The target is NapD, the periplasmic nitrate reductase chaperone from Caulobacterales.

Target sequence: MSYLPSPPAFNSDHEGVTVHQLLLAAHDAPSALEAVRQGLADSGAELCALSMKPVGQIVEGSLRVRHLSDQAARLLARDLAAWPGVTSASVEHQWVRP

Starting antibody Fv, with heavy (HC) and light (LC) chains each numbered sequentially: VH: QVQLQESGPGLVKPSETLSLTCTVSGFIIENDFWHWVRQAPGKGLEWLGVIFSEDGPIYNTPFTSRLTISVDTSKNQFSLKLSSVTAADTAVYYCAREDLKAFDHWGQGTLVTVSS VL: EIVLTQSPDFQSVTPKEKVTITCRASQSVLQFLHWYQQKPDQSPKLLIKHATESVSGIPSRFSGSGSGTDFTLTINSLEAEDAATYYCQQSRSNEVTFGQGTKLEIK

In silico complex, binder last:
């Protein structure tokens, strides 16, 4: 989390780089990591940050990516959610970094 | 009671625009990926494109210049327009819903004939 | 473009026999391959998703196997109502493609 920027005041006339935060849940860390690796390769996204932690019997993950349009981020979330061992994935936030 | 239903003219003249609408019930249209697929008589299935919510559609490459797919969230519908049609565009046209990259619900299909 | 090639194109089969249909992808689709059944004058019906996953309401005699580039649909103990055309479909790419189809007839 220390590498993730705080969203400053997000606004619609942005001149910076859009960053997307995706959240995922998976049965185990290897499945989550492989899903992320493949999703980044297929989408061409640049990974800004990745964190994963066990929560009970599942793994929760968060990734921040850039160089994706809003549509491409939703396609990445769809690909992650379809990956074996991933139970859910979604785009949670987006903002622009100056 | 989930249902997808294609509607539109069954006969279109060459060089004109084929226009179809898929009416969706039982799903909220902006929450899913929606596809158009066609099948010429006696032939296999040919994917045309997909749309999600207000995103720009993704088209099968040969159709990029002639195909428009759009969504009307207020009517829970999505639509297909195919311009400059020829006899080769005669087919049954299906709309389909995607669930995690598989097409789990299909419309009944509507035949569109392109004829002079 | 990812090309899917099915084998055979056509098969005439005796009831109660085991039937296999193959689908080969021109490049890896991982497990993002799905199987559909289409009877004459009907819409396609999803049989198997993600290469091997069963679909609610589909008879257990249908099963799928494979990953990567080589996939198989198996019908254990063919029934008369299984006469149809079968298609594989990949969704690894955002541009979806279908196999050319395999038509099954009952002897």
């Amino acid at each position: 989390m220390s590498y993730l920027p705080s969203p400053p005041a997000f606004n619609s006339d942005h001149e910076g780089v859009t960053v997307h935060q995706l959240l995922l849940a998976a049965h185990d860390a290897p499945s989550a990591l492989e899903a992320v690796r493949q999703g980044l390769a297929d989408s061409g996204a640049e990974l800004c940050a990745l964190s994963m932690k066990p929560v009970g019997q599942i793994v929760e993950g968060s990734l921040r990516v850039r160089h994706l349009s809003d549509q491409a981020a939703r396609l990445l979330a769809r690909d992650l959610a379809a990956w074996p061992g991933v139970t859910s994935a979604s785009v949670e936030h987006q903002w622009v970094r100056p | 009671q989930v249902q997808l239903q294609e509607s539109g003219p069954g006969l279109v003249k060459p060089s004109e625009t084929l226009s179809l609408t898929c009416t969706v019930s039982g799903f909220i249209i902006e929450n899913d990926f929606w596809h158009w697929v066609r099948q010429a008589p006696g032939k296999g299935l040919e994917w045309l494109g997909v749309i999600f919510s207000e995103d720009g559609p993704i088209y099968n490459t040969p159709f990029t210049s002639r195909l428009t797919i759009s969504v009307d969230t207020s009517k829970n519908q999505f639509s297909l327009k195919l311009s400059s049609v020829t006899a080769a565009d005669t087919a049954v046209y299906y709309c389909a819903r995607e669930d995690l990259k598989a097409f789990d619900h299909w419309g009944q299909g509507t035949l569109v004939t392109v004829s002079s | 473009e990812i090309v899917l090639t099915q084998s055979p194109d056509f098969q005439s089969v005796t009831p109660k026999e085991k039937v296999t249909i193959t689908c080969r992808a021109s490049q890896s689709v991982l497990q993002f391959l799905h199987w559909y059944q289409q009877k004459p004058d009907q819409s396609p019906k999803l049989l198997i998703k993600h290469a091997t996953e069963s679909v609610s309401g589909i008879p257990s005699r249908f099963s799928g196997s494979g990953s990567g580039t080589d996939f198989t649909l198996t019908i254990n103990s063919l029934e008369a109502e299984d006469a149809a055309t079968y298609y594989c479909q990949q969704s690894r790419s955002n541009e979806v493609t279908f196999g050319q189809g395999t038509k099954l007839e009952i002897k």

All structures and outcomes here are model predictions, untested by experiment.

The first candidate combines HC Asn31→Glu in CDR-H1 with LC Leu30→Ser in CDR-L1. The asparagine has no stable target contact, while the leucine rests against NapD Gln38 and Trp83. Following these mutations, the complex shows improved predicted binding, and this candidate becomes the incumbent. HC Glu31 stays unengaged, LC Ser30 still meets Trp83, and LC Arg92 gains a hydrogen bond to Gln38. The smaller serine may make room for that bond, though neither mutation is tested alone.

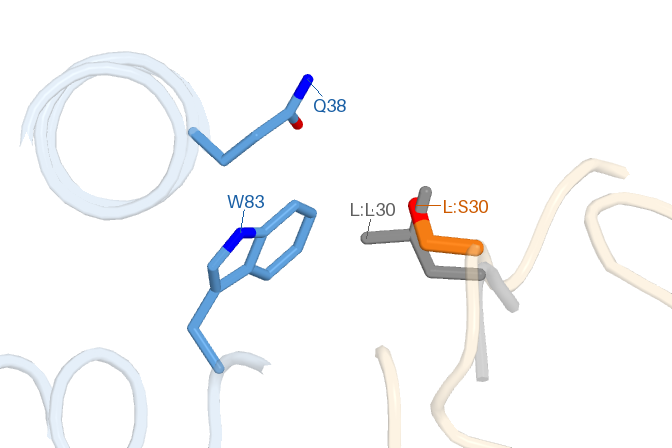
LC Leu30→Ser beside NapD Gln38 and Trp83, with the old side chain gray, the new one orange and target residues blue. Each close-up shows one of several predicted models, with close polar atoms joined by dashes; the text counts only contacts that most of the models share.

Next come HC Phe33→Met and LC Gln31→Met, Arg92→Val and Asn94→Arg. Phe33 (CDR-H1) covers NapD Leu75 and Arg78, and Gln31 (CDR-L1) meets NapD Pro84. In CDR-L3, Arg92 bonds to NapD Gln38 and Asp42, and Asn94 to NapD Arg78. This variant is predicted to bind far worse, and the incumbent stays. No reliable pose emerges, plausibly because so many contacts are disturbed together.

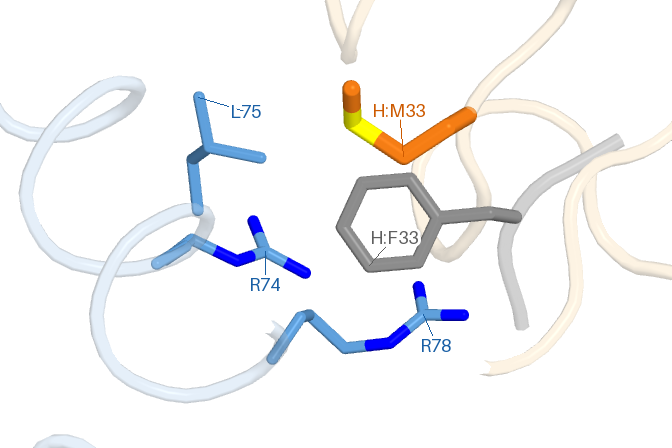
HC Phe33→Met near NapD Arg74, Leu75 and Arg78.

Another candidate carries HC Phe33→Gln, Ile58→Phe and Leu100→Lys with LC Gln31→Tyr. Phe33 and Gln31 start with those same contacts, Ile58 (CDR-H2) touches NapD Leu75, and Leu100 (CDR-H3) covers NapD Ala81 and Ala82. Think of this set as a large downgrade to predicted binding. HC Gln33 only grazes Arg78, Phe58 moves to NapD Gln71, Lys100 keeps just Ala82, and LC Tyr31 meets NapD Trp83. HC Glu98 and Lys101 also stop packing against Arg78, suggesting a looser fit along the target helix.

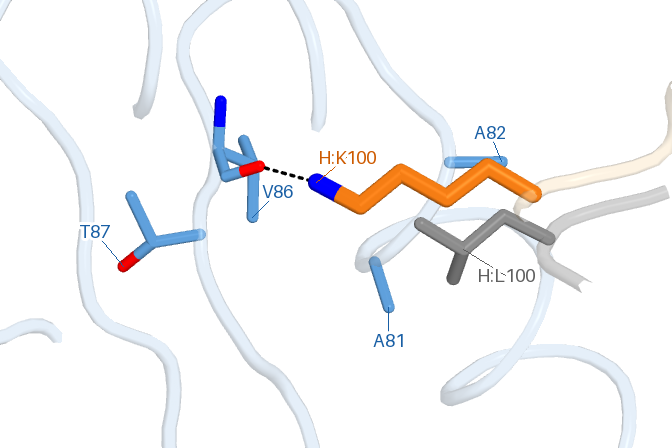
HC Leu100→Lys near NapD Ala81, Ala82, Val86 and Thr87.

HC Ile58→Arg and Lys101→Gly replace the isoleucine on NapD Leu75 and a CDR-H3 lysine that lies along NapD Arg78 and Ala82 and salt-bridges Asp79. With both mutations, predicted binding falls sharply, and the model cannot settle on a pose. Glycine cannot supply the salt bridge, and arginine puts charge beside a leucine, so either could be responsible.

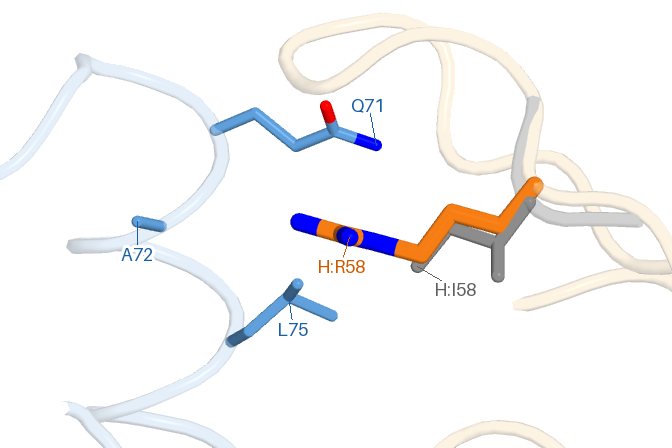
HC Ile58→Arg laid onto the incumbent's pose, near NapD Gln71, Ala72 and Leu75.

HC Asp32→Glu (CDR-H1) and LC Ser93→Asn (CDR-L3) alter residues with no lasting target contact. The variant is expected to bind about the same and is not kept. Neither new side chain engages NapD, which probably explains the tie.

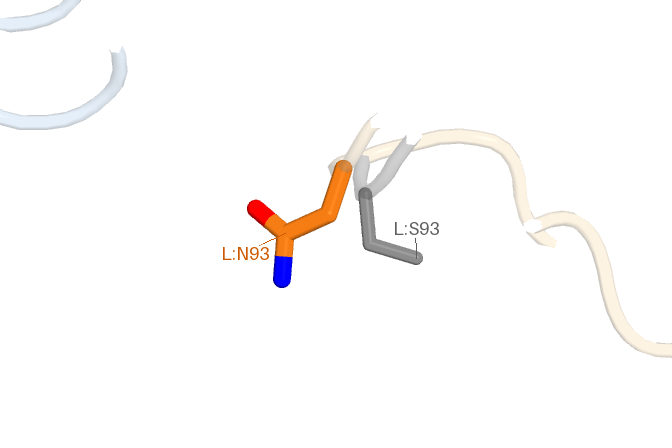
LC Ser93→Asn, with no target residue close enough to draw.

Now take HC Pro57→Lys and Phe103→Leu. The CDR-H2 proline brushes NapD Gln71, and the CDR-H3 phenylalanine has no steady target partner. Count this pair as a predicted upgrade and the new incumbent. Neither new residue holds the target, but HC Phe52 gains packing against NapD Gln71 and Leu75 and a backbone hydrogen bond to Arg74. Meanwhile, HC Asp55 loses its salt bridge to Arg74, and HC Gly56 its backbone bond to Gln71. The benefit seems indirect, perhaps from CDR-H2 resettling.

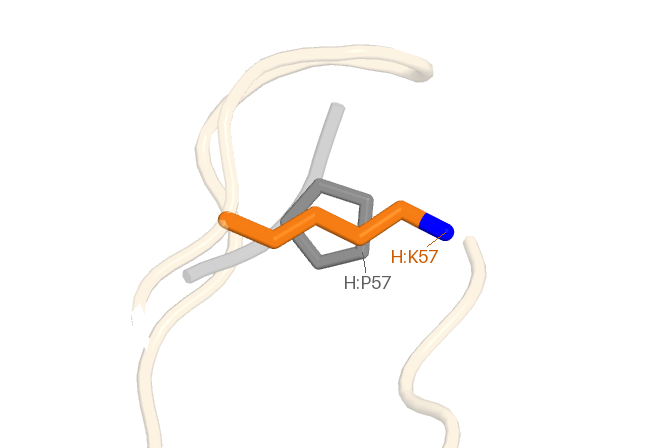
HC Pro57→Lys, with no target residue in drawing range.

HC Glu30→Trp and Lys101→Trp replace a CDR-H1 residue with a backbone hydrogen bond to NapD Arg74 and the lysine paired with NapD Asp79. Following these mutations, modelled binding is severely impaired, with no dependable pose. Both Lys101 replacements remove its charge and accompany large losses, suggesting that the salt bridge matters, although neither is isolated.

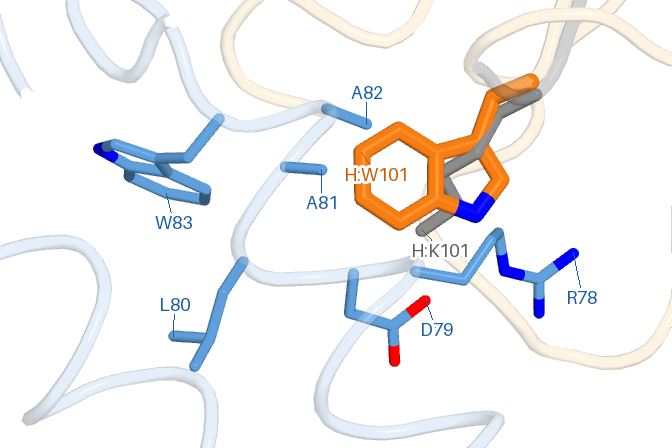
HC Lys101→Trp laid onto the incumbent's pose, near NapD Arg78, Asp79 and Ala82.

In CDR-H2, HC Phe52→Tyr and Asp55→Ile change the ring spanning NapD Gln71, Arg74 and Leu75 and an aspartate against Gln71. This candidate is predicted to bind far worse. Its placement is uncertain, but the ring's site may lack room for a hydroxyl, or the branched isoleucine may strain the loop.

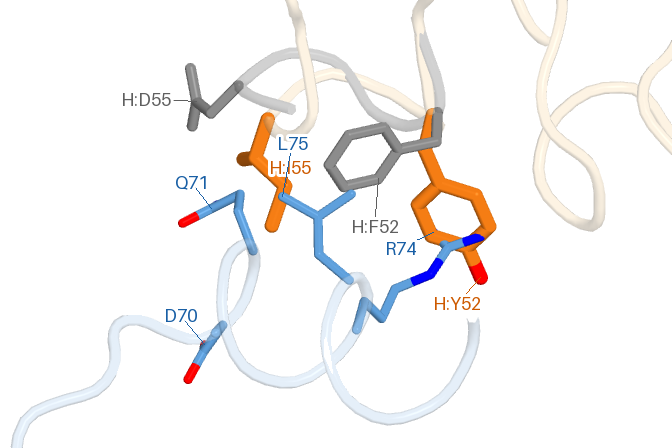
HC Phe52→Tyr and Asp55→Ile laid onto the incumbent's pose, near NapD Gln71, Arg74 and Leu75.

HC Glu31→Trp and Phe52→Glu replace a glutamate that skims NapD Arg74 and that same ring. Think of them as a major downgrade to computed binding. No trustworthy pose results. Glutamate might seem a natural partner for Arg74, but it probably cannot replace the ring's nonpolar packing, and the bulky tryptophan may also contribute.

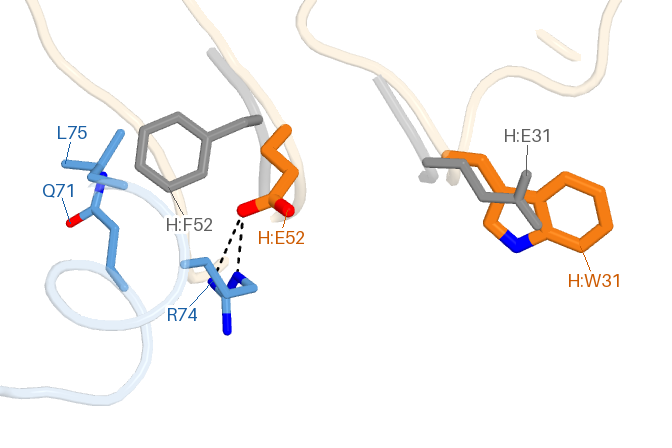
HC Phe52→Glu and Glu31→Trp near NapD Gln71, Arg74 and Leu75.

LC Phe32→Arg and Asn94→Arg replace a CDR-L1 ring lying against NapD Ala82 and Trp83 and an asparagine now just brushing NapD Arg78. After these mutations, predicted binding is much weaker and the pose is unresolved. One arginine likely suits the nonpolar patch poorly, while the other may be repelled by Arg78.

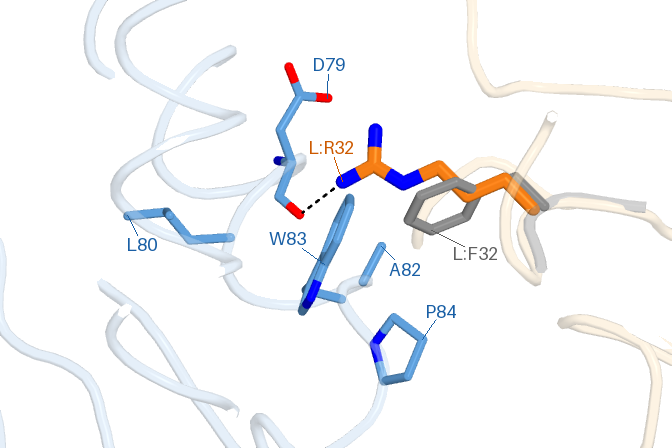
LC Phe32→Arg near NapD Ala82, Trp83 and Pro84.

The next candidate joins two reversions, HC Glu31→Asn and Leu103→Phe, to LC Asn94→Gly and Val96→Trp in CDR-L3. Glu31 and Asn94 lightly touch NapD Arg74 and Arg78, respectively, and the others have no stable target contact. The variant is expected to bind worse and is set aside. HC Asn31 still grazes Arg74, LC Gly94 loses contact, LC Trp96 brushes Arg78, and HC Lys101 adds packing against NapD Asp79. These small shifts do not clearly explain the decline.

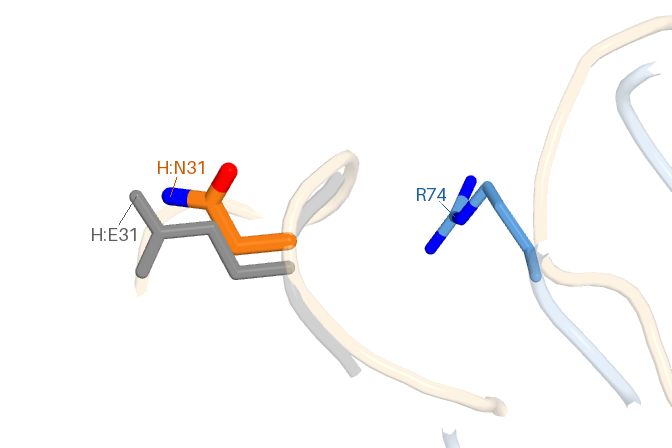
HC Glu31→Asn near NapD Arg74.

Consider HC Glu30→Trp, Asp55→His and Gly56→Tyr with LC Phe32→Trp. Glu30 has its backbone bond to NapD Arg74, Asp55 and, faintly, Gly56 meet NapD Gln71, and Phe32 covers NapD Ala82 and Trp83. Read this as a steep downgrade to predicted binding. With no credible pose to inspect, crowding by the larger rings is only a guess.

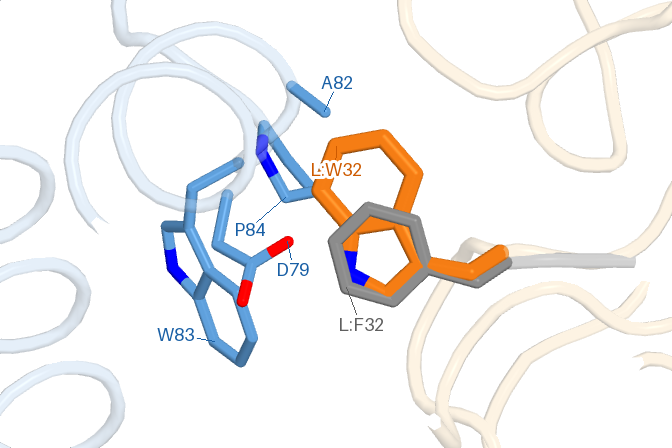
LC Phe32→Trp laid onto the incumbent's pose, near NapD Ala82, Trp83 and Pro84.

HC Glu30→Ser and Asp32→Glu arrive with LC Glu95→Leu and Val96→Phe. Glu30 bonds to NapD Arg74 and Asp32 skims it, while neither CDR-L3 residue steadily touches the target. Following these mutations, predicted binding improves, and all four pass into the incumbent. HC Ser30 loses the bond, HC Glu32 still skims Arg74, and LC Leu95 stays unengaged. LC Phe96 brushes NapD Arg78, HC Lys101 adds packing against NapD Asp79, and LC Ser30 leaves NapD Trp83. Better support for the loops around Arg78 is possible, but the contacts give no clear explanation.

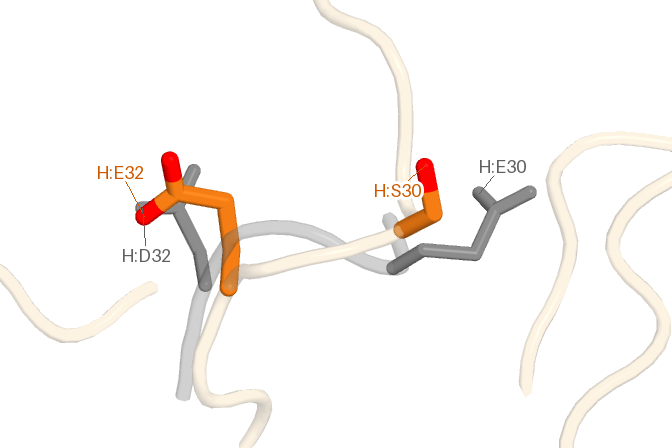
HC Glu30→Ser and Asp32→Glu, with no target residue near enough to show.

Another set combines HC Asp55→Thr, Gly56→Thr and Ile58→Trp with LC Asn94→Arg. Asp55 and Gly56 graze NapD Gln71, Ile58 rests on NapD Leu75, and Asn94 hydrogen-bonds to NapD Arg78. This variant is predicted to bind far worse. The pose shifts: both threonines bond to Gln71, HC Trp58 meets Leu75, LC Arg94 pairs with NapD Asp79, and HC Glu31 gains polar contacts. However, HC Phe52 releases NapD Arg74, and HC Glu98 loses its salt bridge to Arg78. The new bonds apparently cannot make up for those losses.

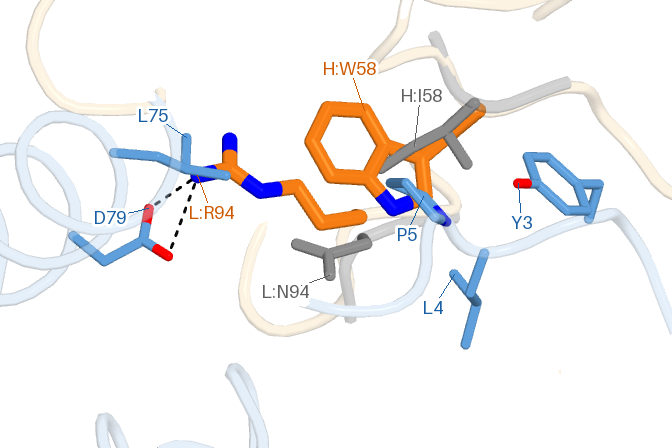
LC Asn94→Arg and HC Ile58→Trp near NapD Tyr3, Leu75 and Asp79, with the incumbent laid onto the candidate's pose.

HC Glu31→Ala and Asp55→Gly trim acidic residues that only skim NapD Arg74 and Gln71, respectively. Think of the pair as neutral for predicted binding, so the incumbent stays. Both faint contacts persist, though HC Phe52 loses its backbone bond to Arg74. Neither charge, nor that bond, appears essential here.

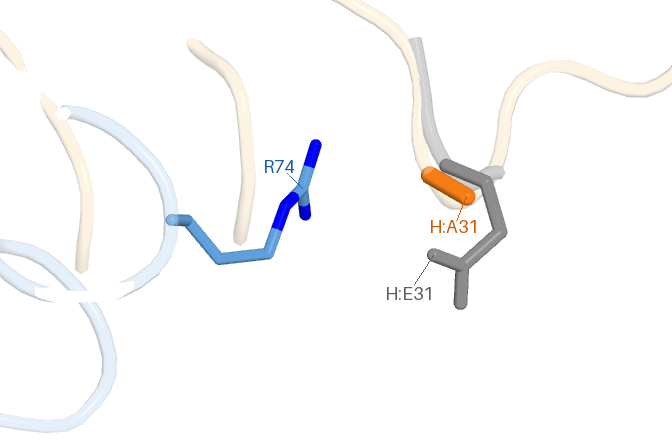
HC Glu31→Ala near NapD Arg74.

The best design is therefore the thirteenth candidate, predicted to bind far better than the start and with a confidently modelled interface. It carries HC Glu30→Ser, Asn31→Glu, Asp32→Glu, Pro57→Lys and Phe103→Leu, plus LC Leu30→Ser, Glu95→Leu and Val96→Phe.

Final sequence: VH: QVQLQESGPGLVKPSETLSLTCTVSGFIISEEFWHWVRQAPGKGLEWLGVIFSEDGKIYNTPFTSRLTISVDTSKNQFSLKLSSVTAADTAVYYCAREDLKALDHWGQGTLVTVSS VL: EIVLTQSPDFQSVTPKEKVTITCRASQSVSQFLHWYQQKPDQSPKLLIKHATESVSGIPSRFSGSGSGTDFTLTINSLEAEDAATYYCQQSRSNLFTFGQGTKLEIK

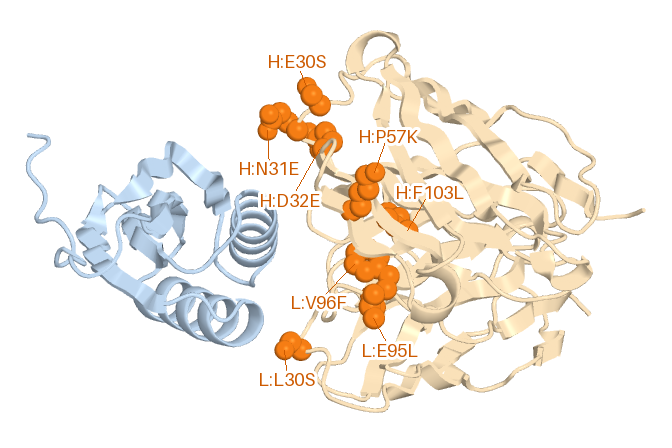
The final complex, with NapD pale blue, the binder pale orange and side chains that differ from the start as orange spheres.

The predictions favor preserving the core contacts with NapD's helix from Gln71 to Ala82 and the loop after it. Nonpolar side chains do much of the packing: HC Phe52 and Ile58 around NapD Leu75, HC Phe33 on NapD Arg78, HC Leu100 over NapD Ala81 and Ala82, and LC Phe32 against NapD Trp83. Opposite charges pair HC Glu98 with NapD Arg78, HC Lys101 with NapD Asp79, and LC Arg92 with NapD Asp42. Neutral amides complete the site, with LC Asn94 bonding to NapD Arg78 and LC Gln31 meeting NapD Pro84.

Because mutations always come in groups, advice on single positions remains an inference. The predictions disfavor charging or enlarging the nonpolar contacts, removing HC Lys101, and placing arginine at LC 94. They favor exploring the rim and the supporting loop positions, where every gain here arises.